Target, a peptidase S24-like protein from Sphingomonas: MAEMLDLVPVASIDLAYGMGGTFADGHVSVEVMHFPRQWIEAMTRTPPAALTWARGRGNSMSPTIEDDDIVLIDRSDRSVKDQDAIWAFTIGDIAMMKRLRIRGETVTILSDNDRVPPDKAHPDEINVVGRVSHIIKRL

Starting design, an 88-residue minibinder: GRRRNLRRVKVKVKVYARINPDDPDLVDIDIPVTVTDEDAGETTEFTVPRTIVKPSNQGRQGVAFNAAFDVADILLEVDAAVERRRAQ

Computed backbone of the complex, before any changes:
């Protein structure tokens, strides 16, 4: 009898989120990792196929997301209707994780580090990938 | 009988994007896939091509970032196919 765990695959993306994303040769690395179903279901009701692990880079979302923190992105939630949530998105050729506030023709991009001023963009410049639903803090 | 244990299988991909040389409204996406069975020391490699209409608000790097988030379905389909073969 195998003592096999009931495992589910979840994608993990090696992206640098924050100021200065750095994939100079134009590629992005993705891995599939396997997790006990019960662990994923304890964290979220989102199906594993719609989840993606990523890492934070830089300190612009400090103290909420520190450098090298692992985050879980819910790709099934891409509509910015929760103005206080943290979203994973791209703008041009840069990937970011920030809070977004949409008001008319302006998106305000908000960093949790109070030393980082807000930025602004047109809604047409932003491609929302998903909602950052969980952050795993490193000690 | 044969035991089915947790395997150390790693699936890695790189996502490359380039503007289609014949149609600048299209982006070709190459997805080299590497599957490594660490317990057996075996590696399989293949490439999955995709072509999409280039979103007006993205360059080729932006396409690569967004495609990486979409590649999860491809990787999960590959993983499921591997598991179906091993479940016999």
């Amino acid at each position: 009898m195998a003592e096999m765990l009931d495992l589910v695959p979840v994608a993990s993306i090696d992206l640098a989120y924050g100021m200065g994303g750095t994939f100079a040769d134009g590629h992005v690395s993705v891995e599939v990792m396997h997790f006990p179903r019960q662990w994923i279901e304890a964290m979220t009701r989102t199906p594993p196929a719609a989840l993606t692990w990523a890492r934070g880079r830089g300190n612009s979302m400090s103290p909420t997301i520190e450098d090298d923190d692992i985050v879980l992105i819910d790709r099934s939630d891409r509509s910015v209707k929760d103005q206080d949530a943290i979203w994973a998105f791209t703008i041009g050729d840069i990937a970011m994780m920030k809070r977004l506030r949409i008001r008319g023709e302006t998106v305000t991009i908000l960093s949790d580090n109070d030393r980082v001023p807000p930025d602004k963009a047109h809604p047409d410049e932003i491609n929302v990938v998903g909602r950052v639903s969980h952050i795993i803090k490193r000690l | 009988g044969r035991r089915r244990n947790l395997r150390r299988v790693k699936v890695k991909v790189k996502v490359y994007a380039r503007i289609n040389p014949d149609d600048p409204d299209l982006v070709d996406i190459d997805i080299p896939v590497t599957v490594t069975d660490e317990d057996a020391g075996e590696t399989t490699e293949f490439t999955v091509p995709r072509t999409i209409v280039k979103p007006s608000n993205q360059g080729r790097q932006g396409v690569a970032f967004n495609a990486a988030f979409d590649v999860a379905d491809i990787l999960l389909e590959v993983d499921a196919a591997v598991e179906r073969r091993r479940a016999q």

The site has two parts. The binder's first strand pairs with the target strand carrying V28, V30 and V32. The binder's first helix begins at target D93 and lays F65 and F69 across a largely hydrophobic surface. All structures are modeled, and every effect on binding is a prediction rather than a measurement. Each trial is compared with the parent sequence, the best design up to that point.

Per the model, F69R probably lowers affinity sharply. Binder F69 rests against target residues including I13, I73, R75 and V129, whereas the arginine variant cannot be placed reliably. A positive charge likely suits neither the nonpolar side chains nor target R75.

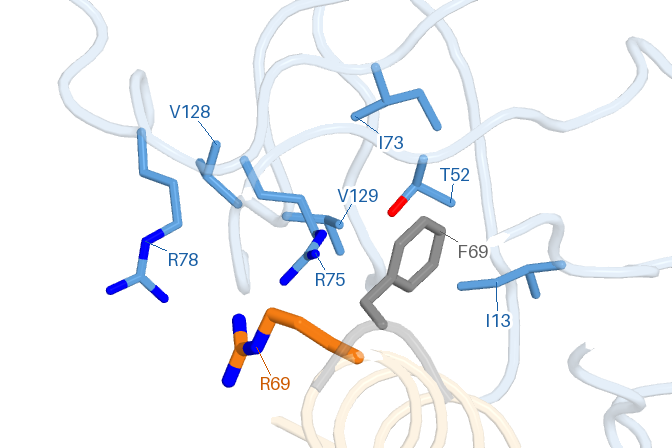
F69R near target I13, I73, R75 and V129, with the old side chain gray, the new one orange and target residues blue. The close-ups each come from a single predicted structure, whose polar contacts are dashed; the description keeps to bonds found in a majority of the models.

For the binder carrying G59S+A68L, predicted association is strongly disfavored. In the parent sequence, the G59 backbone hydrogen-bonds to target D93 and A68 meets target V28. The variant yields no dependable complex. Either larger side chain could crowd the interface, but their effects cannot be separated.

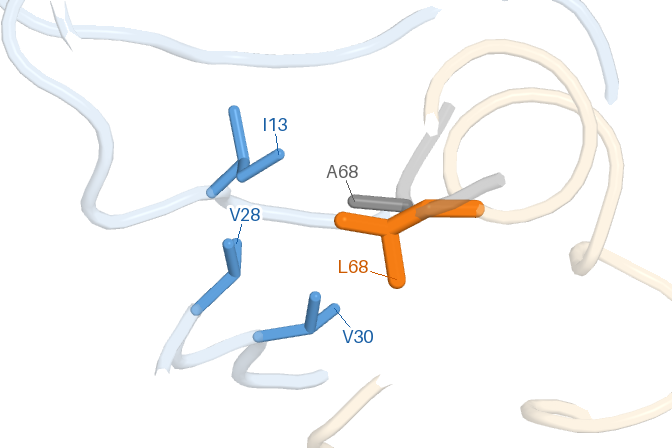
A68L with target I13, V28 and V30.

In the A64Y variant, modeled recognition of the target is poorer. Binder A64 only grazes target G26 and V28, and with tyrosine the binding geometry becomes uncertain. The gap may be too narrow for an aromatic ring.

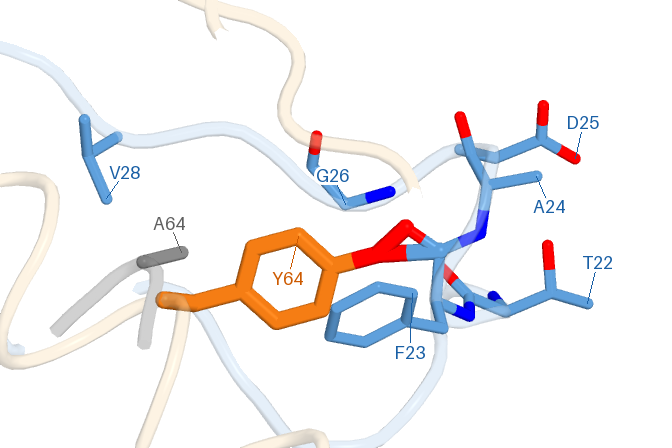
A64Y with target F23, G26 and V28.

Introducing V11I+R60I raises predicted affinity, and both replacements enter the parent sequence. Binder I11 keeps the pairing with target V32 and also reaches H34. Where R60 made only glancing contact, binder I60 packs against target G26 and hydrogen-bonds to D93 through its backbone. Binder A17 also pairs with target G26, although hydrogen bonds to target N127 are lost. Added nonpolar contact and longer strand pairing may explain the gain, which cannot be assigned to either replacement alone.

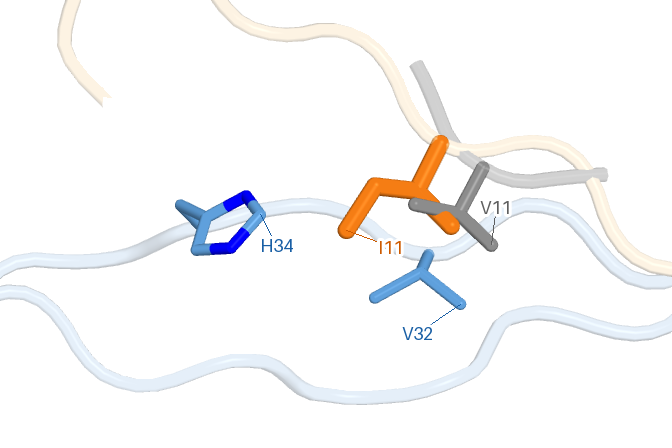
V11I with target V32 and H34.

Against the target, I11L is expected to make an essentially unchanged binder, so I11 stays. Leucine preserves the backbone bond and packing with target V32 but gives up H34, suggesting that this extra contact matters little.

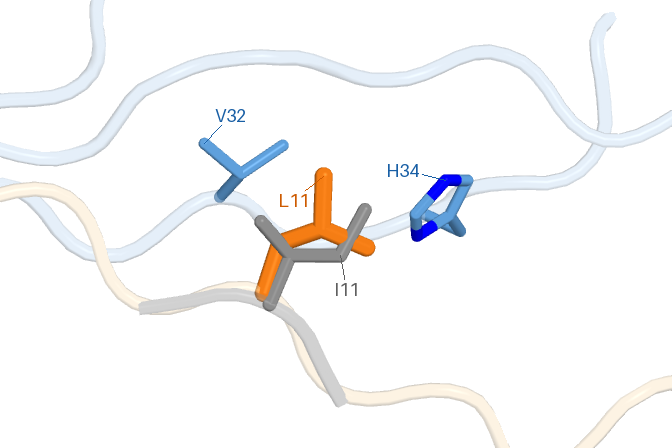
I11L with target V32 and H34.

According to the model, R8P+V71A probably boosts affinity, and the pair is carried forward. Binder R8 had no stable partner, whereas P8 lies against target L7 and H34. Shortening binder V71 removes its contact with target A11, while binder L76 and D79 gain target A49 and P9, respectively. Proline may steady its loop and alanine may let the helix settle, but neither is tested alone.

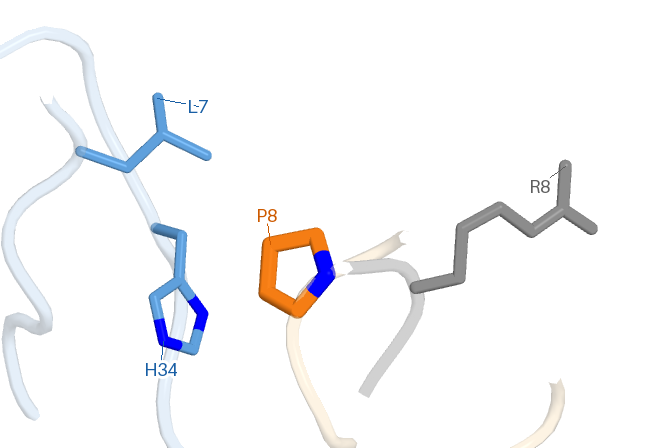
R8P with target L7 and H34, the old binder superimposed on the new pose.

With A17L+N57Q, computed association is heavily disfavored relative to the parent sequence. Binder L17 loses the backbone pairing that alanine made with target G26. Binder Q57 touches target D124 and E125 but lacks asparagine's hydrogen bonds to the G92 and D124 backbones. Pairing with target V32 also disappears, so added bulk at one or both positions may dislodge the strand.

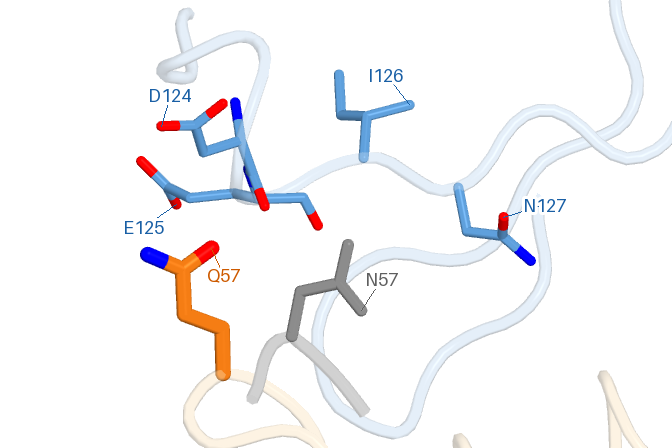
N57Q with target D124, E125 and N127.

In the I11Y+A68K variant, recognition is predicted to be poorer. Binder Y11 loses isoleucine's backbone bond and packing with target V32, and binder K68 keeps target V28 but loses I13. The binder shifts and no longer pairs with target V28 or V30. A bulky ring on the strand, a charge facing nonpolar residues, or both may be responsible.

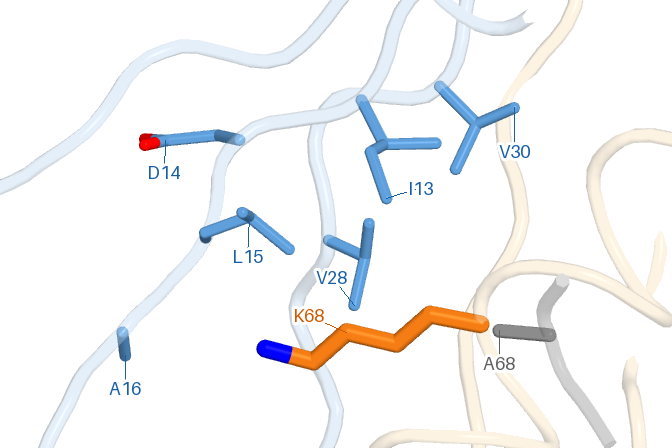
A68K with target I13, V28 and V30.

Introducing I60W greatly lowers modeled affinity. Binder I60 contacts target A24 and D25 and bonds to D93 through its backbone, whereas tryptophan merely brushes D93. Binder N57 and G59 also lose their backbone bonds to target G92, suggesting that the large ring unseats the start of the helix.

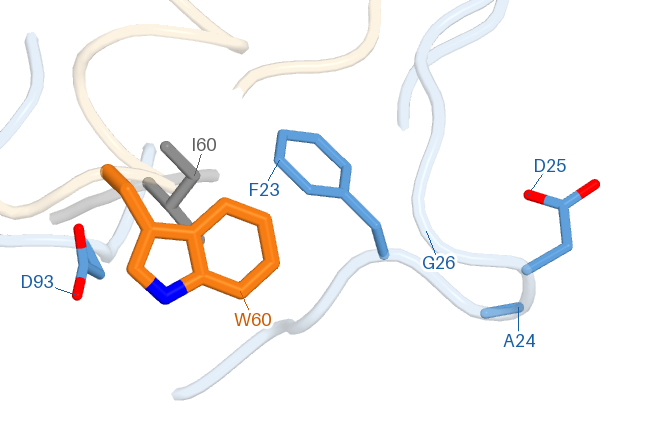
I60W with target A24, D25 and D93.

K14D makes for a better predicted binder and joins the parent sequence. The lysine scarcely reached the target strand, while aspartate hydrogen-bonds to target H27 and S29. Binder R18 also gains contact with target D25. A short carboxylate appears well suited to accepting hydrogen bonds from the polar side of the target strand.

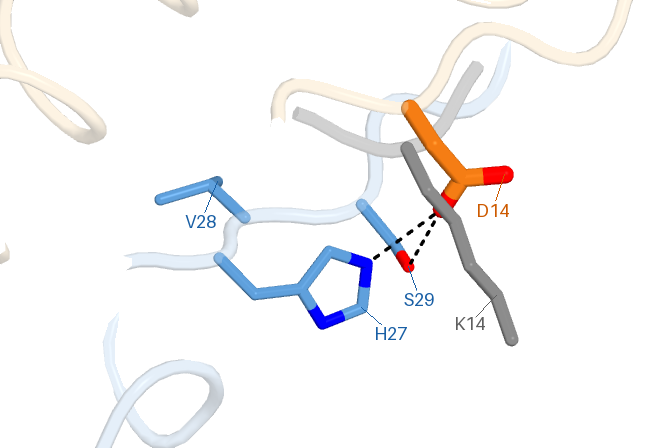
K14D with target H27, V28 and S29.

Per the model, Q61P probably lowers affinity. Binder Q61 hydrogen-bonds to the backbone of target H27 and, through its own backbone, to target D93. Proline touches target F23 and D93 but makes neither bond. Its lack of both a polar side chain and a backbone NH plausibly explains the loss.

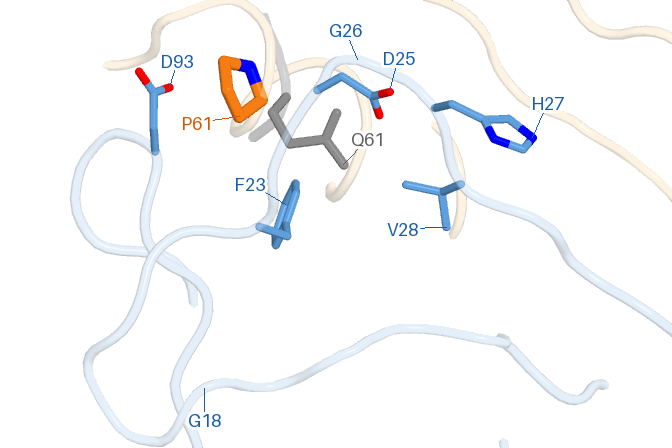
Q61P with target F23, H27 and D93.

For the binder carrying V13A, predicted association is favored, and the replacement is kept. Backbone pairing with target V30 is unchanged. On the binder helix, F65 gains target D93 and I94 and A68 regains target I13, although F69 loses some contact. A smaller strand side chain may let the helix seat more favorably.

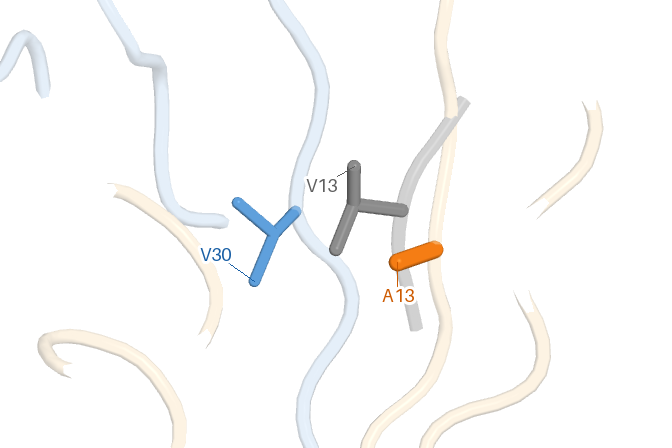
V13A with target V30.

In the N5S+A13R variant, computed recognition is far poorer. Binder position 5 has no lasting target contact with either residue. Binder R13 keeps the pairing with target V30 and adds packing there, but F65 loses target D93 and I94, and the salt bridge from binder D73 to target R75 breaks. The bulky arginine is the likelier cause, though it is not isolated.

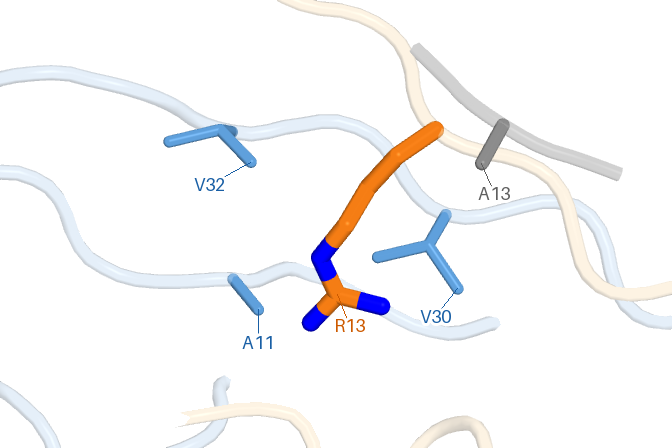
A13R with target A11, V30 and V32.

Introducing G62A+D79A keeps predicted affinity about level, and the parent sequence stands. Binder A62 retains the backbone bond to target D93 and adds packing against T90 and D93. Binder A79 still touches target P9 but loses aspartate's hydrogen bond to H34. The replacements may each be neutral or may offset one another.

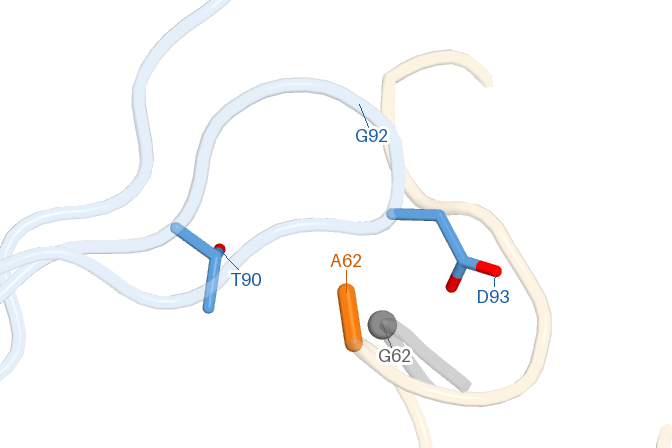
G62A with target T90, G92 and D93.

Against the target, N5R+D14E makes for a comparable binder in the model and is not adopted. Binder position 5 still finds no steady partner. Like aspartate, binder E14 hydrogen-bonds to target H27 and S29, suggesting that the carboxylate matters more than side-chain length.

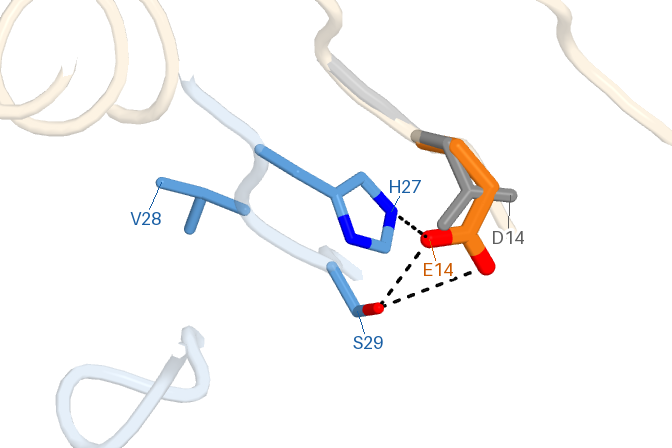
D14E with target H27, V28 and S29.

The model indicates that G62N probably reduces affinity. Asparagine contacts target T90, D93 and I94 and bonds to the G92 backbone, but glycine's backbone bond to D93 is gone. Binder F65 loses target D93 and I94, and binder N66 loses its bond to target T90. The larger side chain seems to gain contacts at its neighbors' expense.

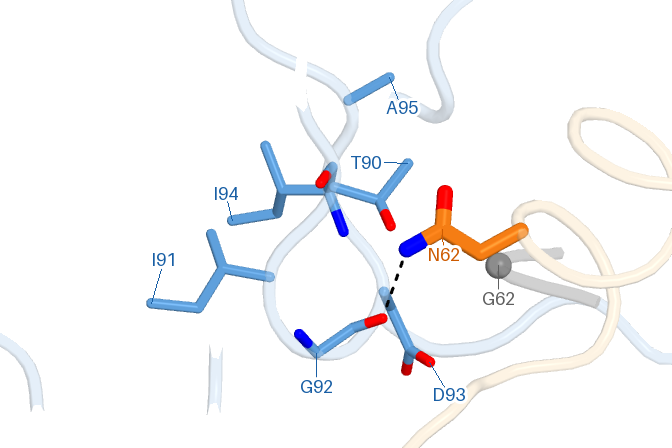
G62N with target T90, G92, D93 and I94.

The best design overall carries R8P+V11I+V13A+K14D+R60I+V71A and is predicted to bind far better than the start.

Final design: GRRRNLRPVKIKADVYARINPDDPDLVDIDIPVTVTDEDAGETTEFTVPRTIVKPSNQGIQGVAFNAAFDAADILLEVDAAVERRRAQ

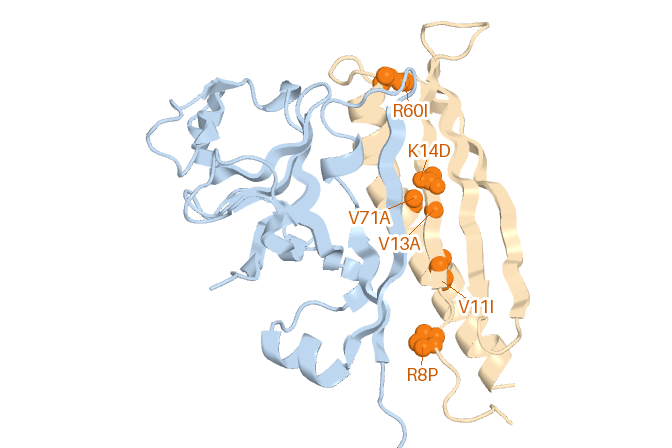
The final complex, with the target pale blue, the binder pale orange and side chains that differ from the start as orange spheres.

The predictions favor a binder strand whose positions 11, 13, 15 and 17 pair with target V32, V30, V28 and G26. On that strand they prefer isoleucine or leucine at 11, alanine at 13, and an acidic residue at 14 facing target H27 and S29. Along the binder helix, they favor F65 and F69 on the hydrophobic surface, isoleucine at 60, glutamine at 61, and small residues at 62, 64 and probably 68, with the backbone of positions 59 to 62 free to bond to target D93. Binder P8 and A71 are favored as a pair.

The predictions argue against arginine at binder position 69, tryptophan at 60, proline at 61, asparagine at 62 and tyrosine at 64. Larger residues at binder positions 11, 13, 17, 57, 59 and 68 are also suspect, although that evidence comes mostly from paired replacements.